# Side-chain preferences of an antibody Fv modelled against an FDX-ACB domain

The target was the FDX-ACB domain of the phenylalanine--tRNA ligase beta subunit from *Anaplasma marginale*.

Target sequence: HKYQPVKRDFAFVLDQGVQSQALVDVVGCIPGVAEVSVFDFYCGDNIPEGKVSIAVAVVMISKVGTMTESEIKDVSERIIALVAQKLGGELR

Starting Fv, numbered sequentially along each chain: VH: QVQLQHSGGGLEQPGGSLRISCAASGFTFSSYAMSWVRQAPGKGLQWVSTISVYDGKTHYADSVRGRFTVSRDTSKNMVYLQMNSLRVEDTALYYCVKERPVPEFWGQGTLVTVSS VL: DIQMTQSPATLSVSPGETVTLSCRASQSVGVFWAWYRHKAGQAPMILVSGILKHISGAPARFSGSGYGTEFTLTITSLQSEDFAVYYCLQHSSDSWTFGQGTKVEVK

In silico complex, binder last:
Amino acid sequence: HKYQPVKRDFAFVLDQGVQSQALVDVVGCIPGVAEVSVFDFYCGDNIPEGKVSIAVAVVMISKVGTMTESEIKDVSERIIALVAQKLGGELR
Amino acid sequence: QVQLQHSGGGLEQPGGSLRISCAASGFTFSSYAMSWVRQAPGKGLQWVSTISVYDGKTHYADSVRGRFTVSRDTSKNMVYLQMNSLRVEDTALYYCVKERPVPEFWGQGTLVTVSS
Amino acid sequence: DIQMTQSPATLSVSPGETVTLSCRASQSVGVFWAWYRHKAGQAPMILVSGILKHISGAPARFSGSGYGTEFTLTITSLQSEDFAVYYCLQHSSDSWTFGQGTKVEVK
């Protein structure tokens, strides 16, 4: 990596039984995302019946410089949108 | 329990128009993408269109783009397919499908026949 | 568009046999694949997917495997209702593609 990566965490509420690899695949295909790793899996208080919470750490990198706040926001919005679109996941 | 109830099929002439509908129940309609899939006589399954839940964006198979329009009415739990400039090859049994995370629940289909 | 190629086109088997159907994608679809059974006069029924560990309502005799470009459906102890046409699906891109179908018929 040419420039300092940016790391952000996201937690999504998904249907029980959705494999964490599905979340990794969706997020990993987004331009600007270098790495995706699952670091938490939770089902308990405040999670609806039949749902789970899966948390991912996302490493973002730019090929042209240190990412601006606007670029970080754009990648983050695309992550949220695509997880909703492809998996029905809602940001926690 | 998820139910998808079709209506609006029938016979039309080439160049004509028809709207088919699917009424949804048993789930939070506004939370799920809806798709149309068709099967022409003697053929396999063919995806037609999807209307996304997140941003309402629509996607179409090349064979119907510009002629068909998918839409939804969340207050009535309805998804629609407006079919214009119909062709004989649009003759098929049309299914509505509840997507997400997988295309799991299908209606029983409505027959659209396009012939002179 | 992503092409989905099924094999075999037709399979003649006896009840109680175990069979494996195959599907190949022209480019990677990751986990975004599924298999359907389609009996005449009924809506297609989803059996397995790459996204969900288990499909509610799908009989346990159906199992799926694969990632990326190659996927299989295995049916153990084939039942009378399993003589039908099977389709694989990719839904990775904005446009879906079904395979051309595999007909499983009684020997």

All structures and binding effects described here were predicted by computation, and none was measured experimentally.

## 1. Light-chain S93P

Light-chain Ser93, in CDR-L3, only grazed target Lys86. Its substitution with proline was predicted to be advantageous, and the change was kept. Pro93 rested against target Leu82 and Lys86, and heavy-chain Glu99 gained a salt bridge to that lysine, although light-chain Ser92 and heavy-chain Arg100 lost hydrogen bonds. The ring probably offered a better nonpolar surface while stiffening the loop.

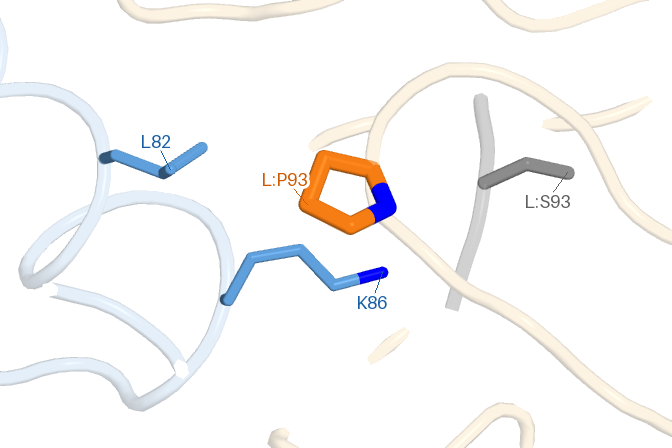
Light-chain S93P beside target Leu82 and Lys86, with the old side chain in gray, the new one in orange and target residues in blue. Throughout, dashed lines are the polar contacts of just the one model drawn; the text counts only contacts that most of the models share.

## 2. Light-chain F32W

Light-chain Phe32, in CDR-L1, lay against target Asp25, Val26 and Lys86. With tryptophan in its place, the modelled interaction became weaker, so phenylalanine stayed. Trp32 retained Val26 and Lys86 but lost Asp25, and hydrogen bonds gained by the heavy chain did not compensate. The larger ring may have fitted poorly between the target's helices.

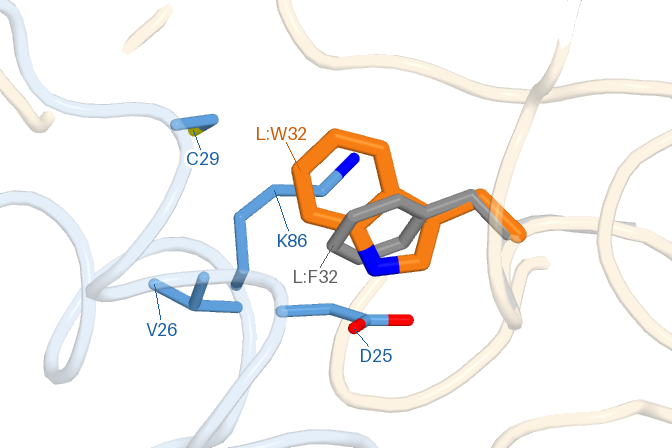
Light-chain F32W with target Asp25, Val26, Cys29 and Lys86.

## 3. Heavy-chain P101A

Heavy-chain Pro101, in CDR-H3, contacted target Val18 and Leu87. Alanine here was expected to help and was carried forward. Ala101 merely brushed target Val18, Lys86 and Leu87, so side-chain contacts did not explain the gain. Removing the ring frees a backbone NH, which may have let the loop settle more favorably.

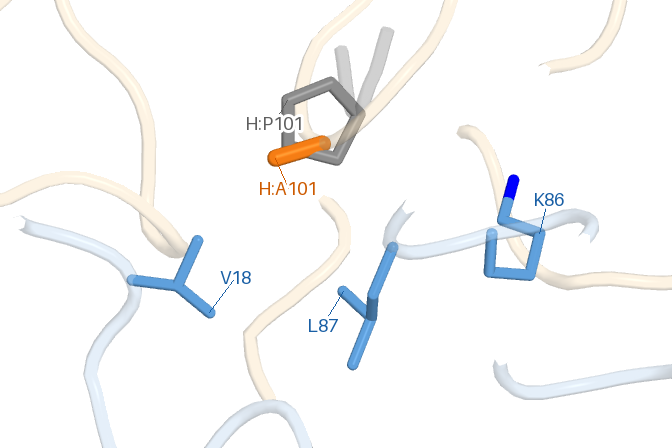
Heavy-chain P101A with target Val18, Lys86 and Leu87.

## 4. Heavy-chain S52F + light-chain V31T

Heavy-chain Ser52, in CDR-H2, touched target Gln85. Light-chain Val31, in CDR-L1, met target Gln21, Ala22 and Asp25, with a backbone hydrogen bond to the aspartate. Together, the substitutions were predicted to boost binding, and both entered the best design so far.

Phe52 spread across target Leu82, Gln85 and Lys86. Thr31 preserved valine's branched shape and backbone bond while adding a side-chain hydrogen bond to Asp25, and neighboring Phe32 reached target Cys29. Either the broader nonpolar contact or the added bond could have contributed.

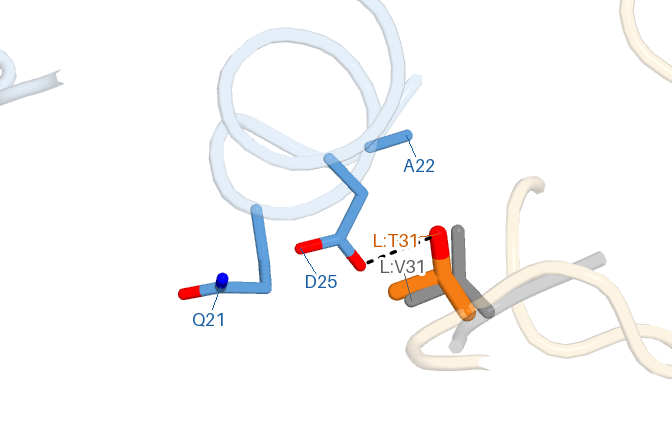
Light-chain V31T with target Gln21, Ala22 and Asp25.

## 5. Light-chain I51H

Light-chain Ile51, in CDR-L2, formed a main-chain hydrogen bond with target Gln19 and leaned on target Ala22 and Leu87. Histidine was predicted to be tolerated, without gain, and was not adopted. His51 reproduced these contacts, while hydrogen bonds elsewhere were both gained and lost. The backbone pairing may have mattered more than the exact side chain.

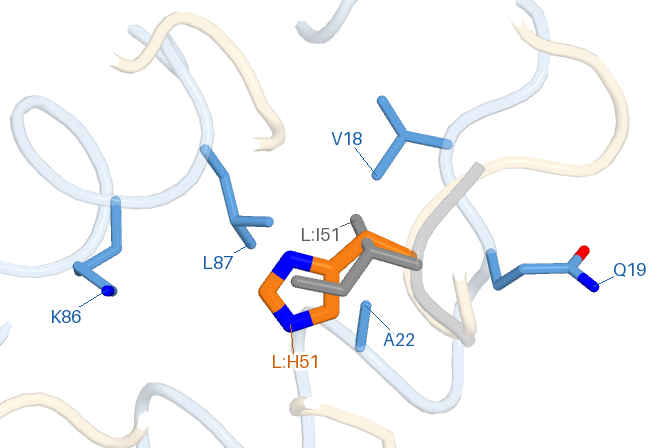
Light-chain I51H with target Val18, Gln19, Ala22, Lys86 and Leu87.

## 6. Light-chain T31P

Light-chain Thr31 touched target Gln21 and Ala22 and bonded to target Asp25 through both backbone and side chain. The proline variant was far less likely to bind, by the model, and was discarded. Pro31 held only Ala22, the pose shifted, and heavy-chain Val53 and Tyr54 lost their bonds to target Gln85. Proline has neither a backbone NH nor a hydroxyl, which probably removed the anchor on Asp25.

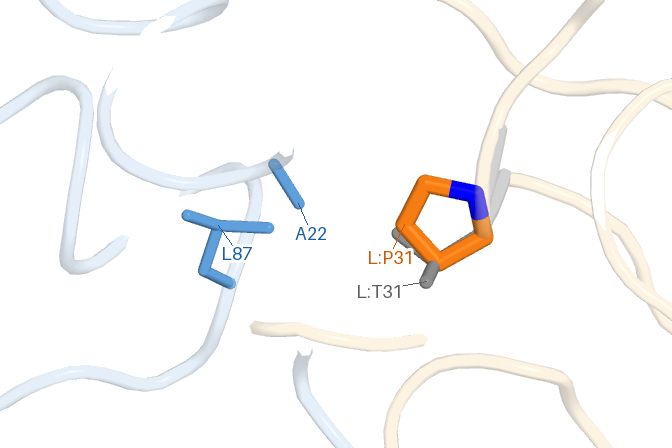
Light-chain T31P with target Ala22 and Leu87, the previous binder superimposed on the new pose.

## 7. Heavy-chain S31T + F52H

Heavy-chain Ser31, in CDR-H1, skimmed target Ala84 and Gln85, while heavy-chain Phe52 covered target Leu82, Gln85 and Lys86. This pair of substitutions was expected to hurt and was dropped. Neither new residue maintained contact with the target, and heavy-chain Val53 lost its backbone bond to Gln85. The more polar histidine ring was a plausible cause, though its effect was not isolated.

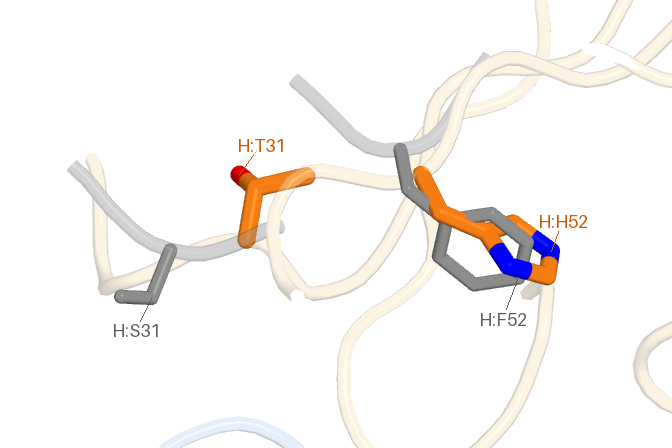
Heavy-chain S31T + F52H, with the previous binder superimposed on the new pose and no target residue near enough to draw.

## 8. Light-chain F32R

In the best design so far, light-chain Phe32 sat among target Asp25, Val26, Cys29 and Lys86. Arginine was predicted to be severely damaging and was rejected. Arg32 made only a hydrogen bond to the backbone of Asp25, and heavy-chain Val53 and Tyr54 released target Gln85. A positive charge probably suited neither the nonpolar patch nor the adjacent Lys86.

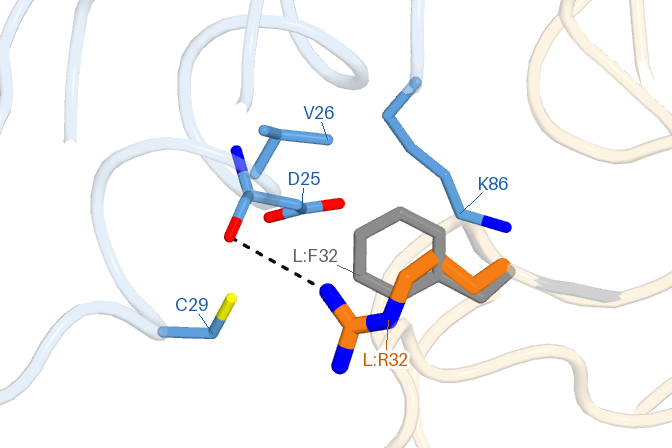
Light-chain F32R with target Asp25, Val26, Cys29 and Lys86.

## 9. Light-chain F32R + P93Y

This variant paired arginine at light-chain position 32 with tyrosine in place of light-chain Pro93, which shared target Cys29 and Lys86 with Phe32 and also touched target Leu82. The modelled interaction became much weaker, and neither substitution was kept. Arg32 made only glancing contacts, and Tyr93 retained Leu82 alone. Since F32R already carried a large predicted penalty, tyrosine could only be said not to have rescued it.

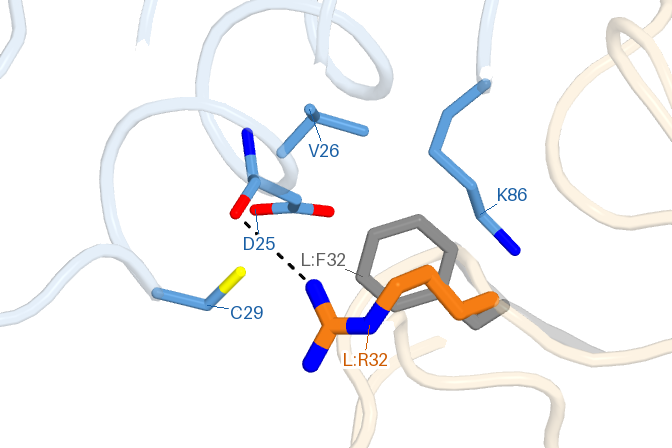
Light-chain F32R in the F32R + P93Y variant, with target Asp25, Val26, Cys29 and Lys86.

## 10. Light-chain F32V

Valine was next substituted for light-chain Phe32, removing the ring that contacted target Asp25, Val26, Cys29 and Lys86. Predicted binding was essentially unchanged, and phenylalanine was retained. Val32 lightly touched Asp25, Val26 and Lys86, and heavy-chain Phe52 lost Lys86. The contacts did not explain this tolerance, but the site apparently accepted a smaller nonpolar group more readily than extra bulk or positive charge.

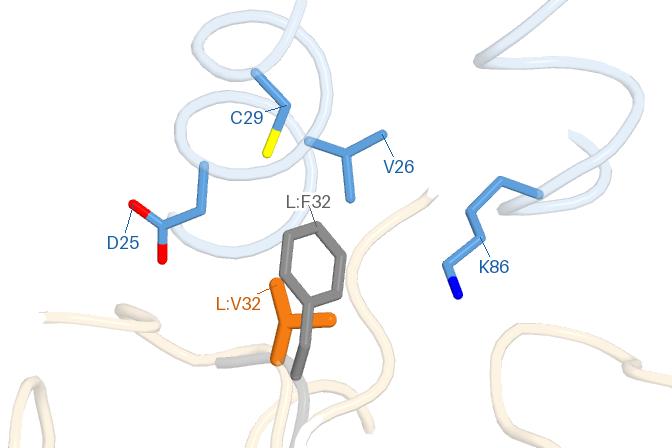
Light-chain F32V with target Asp25, Val26, Cys29 and Lys86.

## 11. Heavy-chain S31T + light-chain T31I

Heavy-chain Ser31 lay at the fringe of target Ala84 and Gln85, and light-chain Thr31 met target Gln21, Ala22 and Asp25. The variant was about as likely to bind as the best design so far, by the model, and did not replace it. Heavy-chain Thr31 remained peripheral. Light-chain Ile31 kept the backbone bond to Asp25 and exchanged the hydroxyl bond for nonpolar contact. This suggested that the hydroxyl was dispensable, and that F52H had been the likelier liability in variant 7.

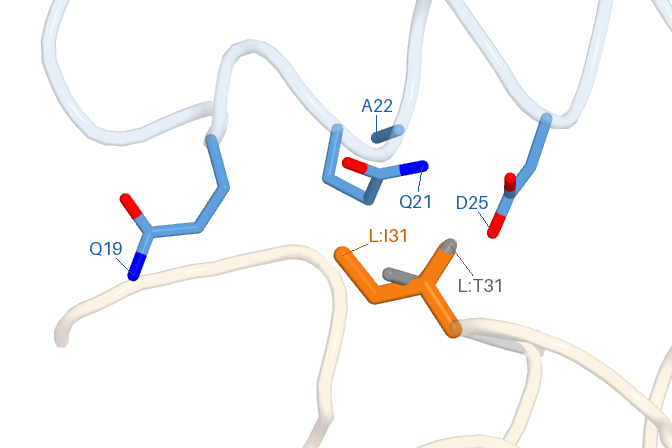
Light-chain T31I with target Gln19, Gln21, Ala22 and Asp25.

## 12. Light-chain G30A

Light-chain Gly30, in CDR-L1, made marginal contact with target Asp25. Alanine was expected neither to help nor to hurt, so glycine remained. Ala30 settled against Asp25, but neighboring Thr31 lost its side-chain bond to that residue and its contact with target Gln21. The gain and losses may have cancelled.

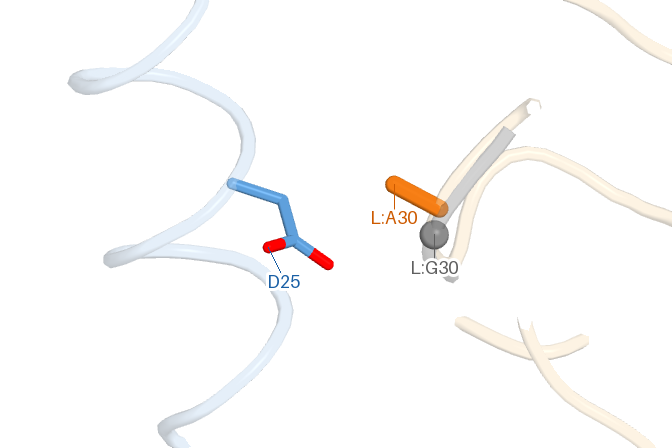
Light-chain G30A with target Asp25.

## 13. Light-chain L52I

Light-chain Leu52, in CDR-L2, rested on target Val18. The modelled interaction was about equally strong with isoleucine, which was not carried forward. Ile52 kept Val18 and added target Gly17. Either aliphatic isomer seemed adequate to cover this part of the target's loop.

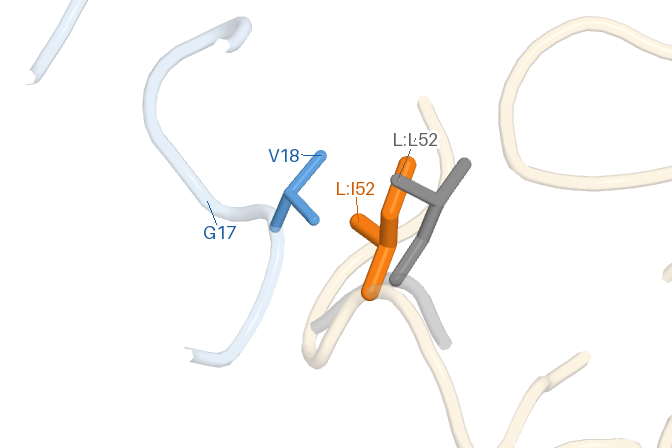
Light-chain L52I with target Gly17 and Val18.

## 14. Light-chain F32K

Lysine replaced light-chain Phe32 at its site among target Asp25, Val26, Cys29 and Lys86. The substitution was predicted to diminish binding sharply and was rejected. Lys32 contacted only Cys29 and formed no salt bridge with Asp25. Since valine had also lost close contacts without penalty, the positive charge shared by lysine and arginine was the likelier problem.

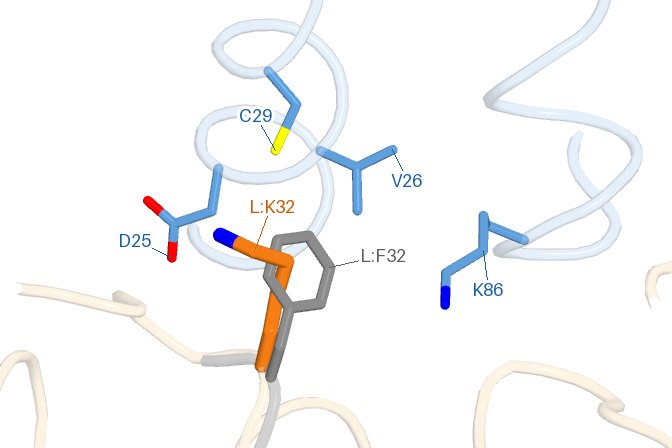
Light-chain F32K with target Asp25, Val26, Cys29 and Lys86.

## 15. Light-chain T31L

Light-chain Thr31, which adjoined target Gln21 and Ala22 and bonded to target Asp25, was changed to leucine. This was predicted to be damaging, and threonine stayed. Leu31 kept the backbone bond and reached target Gln19, but lacked the side-chain bond. Light-chain Phe32 also lost target Cys29, and light-chain His91 lost a hydrogen bond to target Lys86. Because isoleucine had been accommodated without a hydroxyl, branching at the beta carbon may have been what leucine was missing.

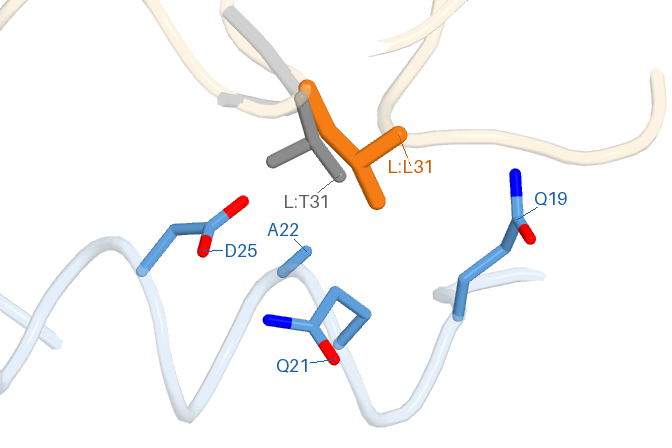
Light-chain T31L with target Gln19, Gln21, Ala22 and Asp25.

## 16. Heavy-chain F52G

Heavy-chain Phe52 lay across target Leu82, Gln85 and Lys86. Glycine made the design less likely to bind, by the model, and was not kept. Gly52 scarcely reached Gln85, and heavy-chain Val53 and Tyr54 lost their backbone bonds to it. This single substitution supported a role for the phenyl ring, probably in covering the helix and steadying CDR-H2.

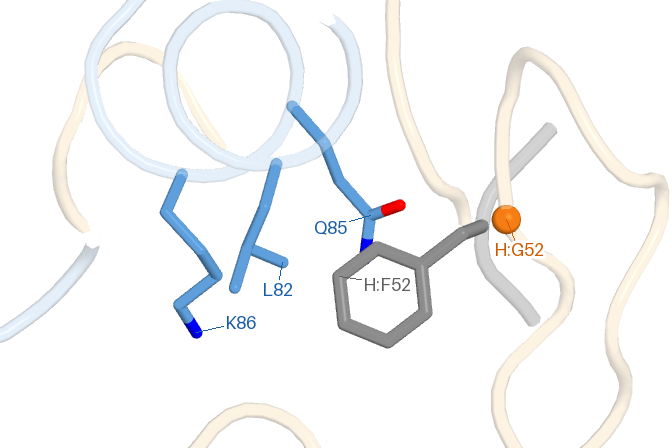
Heavy-chain F52G with target Leu82, Gln85 and Lys86.

## 17. Heavy-chain Y54L

Heavy-chain Tyr54, in CDR-H2, lay against target Gln85 and bonded to it through the backbone. Leucine was predicted to be tolerated but offered no advantage, so tyrosine was retained. Leu54 kept the side-chain contact, although both it and heavy-chain Val53 lost their bonds to Gln85. New contacts from light-chain Lys53 to target Gln16 and Gly17, and from heavy-chain Arg100 to target Leu87, may have offset the losses.

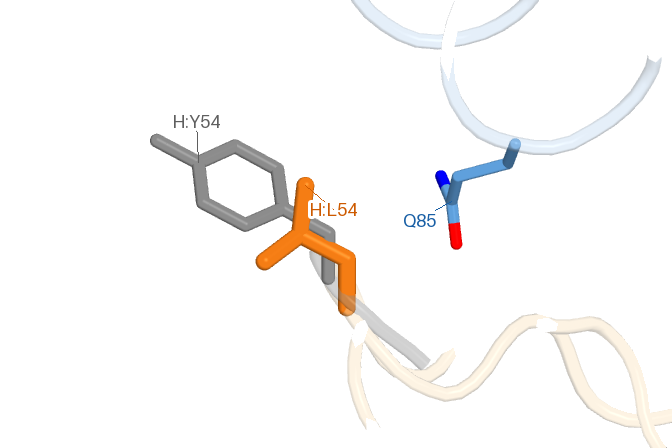
Heavy-chain Y54L with target Gln85.

## 18. Light-chain G50D + L52Y

In CDR-L2, light-chain Gly50 made a backbone hydrogen bond to target Gln19, and light-chain Leu52 touched target Val18. The combination was expected to hurt greatly and was discarded. Asp50 preserved the bond and Tyr52 contacted target Gly17 and Val18, so local contacts did not account for the loss. Further away, heavy-chain Phe52 lost target Lys86 and heavy-chain Val53 lost its bond to target Gln85. Added charge or bulk may have disturbed the fit, but the two substitutions could not be separated.

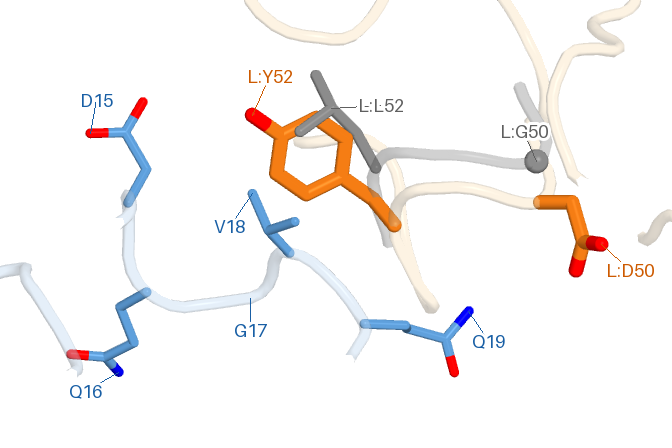
Light-chain G50D + L52Y with target Asp15, Gln16, Gly17, Val18 and Gln19.

## The final design and the preferences of the target

The best design overall was variant 4, carrying heavy-chain S52F + P101A and light-chain V31T + S93P. It was predicted to bind far better than the starting Fv, and its interface was modelled with confidence.

Final sequence: VH: QVQLQHSGGGLEQPGGSLRISCAASGFTFSSYAMSWVRQAPGKGLQWVSTIFVYDGKTHYADSVRGRFTVSRDTSKNMVYLQMNSLRVEDTALYYCVKERAVPEFWGQGTLVTVSS VL: DIQMTQSPATLSVSPGETVTLSCRASQSVGTFWAWYRHKAGQAPMILVSGILKHISGAPARFSGSGYGTEFTLTITSLQSEDFAVYYCLQHSPDSWTFGQGTKVEVK

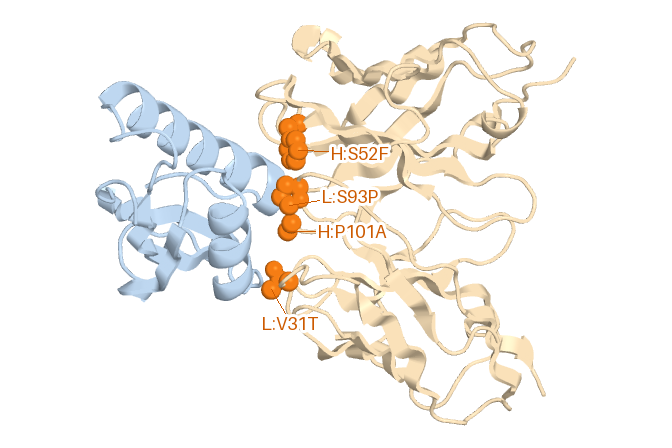
The final complex, with the target in pale blue, the binder in pale orange and side chains differing from the start as orange spheres.

The predictions favored a binder that gripped two target helices and the adjoining loop. On the helix bearing target Asp25, they favored a beta-branched residue at light-chain position 31, with its backbone NH available, and a nonpolar residue no larger than phenylalanine at position 32. Light-chain framework Tyr67 added hydrogen bonds to target Gln21 and Asp25.

On the other helix, they favored heavy-chain Phe52 and light-chain Pro93 against target Leu82 and Lys86, with CDR-H2 hydrogen bonding to target Gln85. Lys86 also formed a salt bridge with heavy-chain Glu99 and hydrogen bonds with light-chain His91 and the backbone of heavy-chain Ala101, where alanine was preferred to proline. The target loop from Gly17 to Gln19 was held largely by the CDR-L2 backbone, with some latitude in the side chains at light-chain positions 51 and 52.

The predictions most strongly disfavored arginine or lysine at light-chain position 32, proline at light-chain position 31, and light-chain G50D + L52Y. They also weighed against tryptophan at light-chain position 32, leucine at light-chain position 31, and glycine or probably histidine at heavy-chain position 52.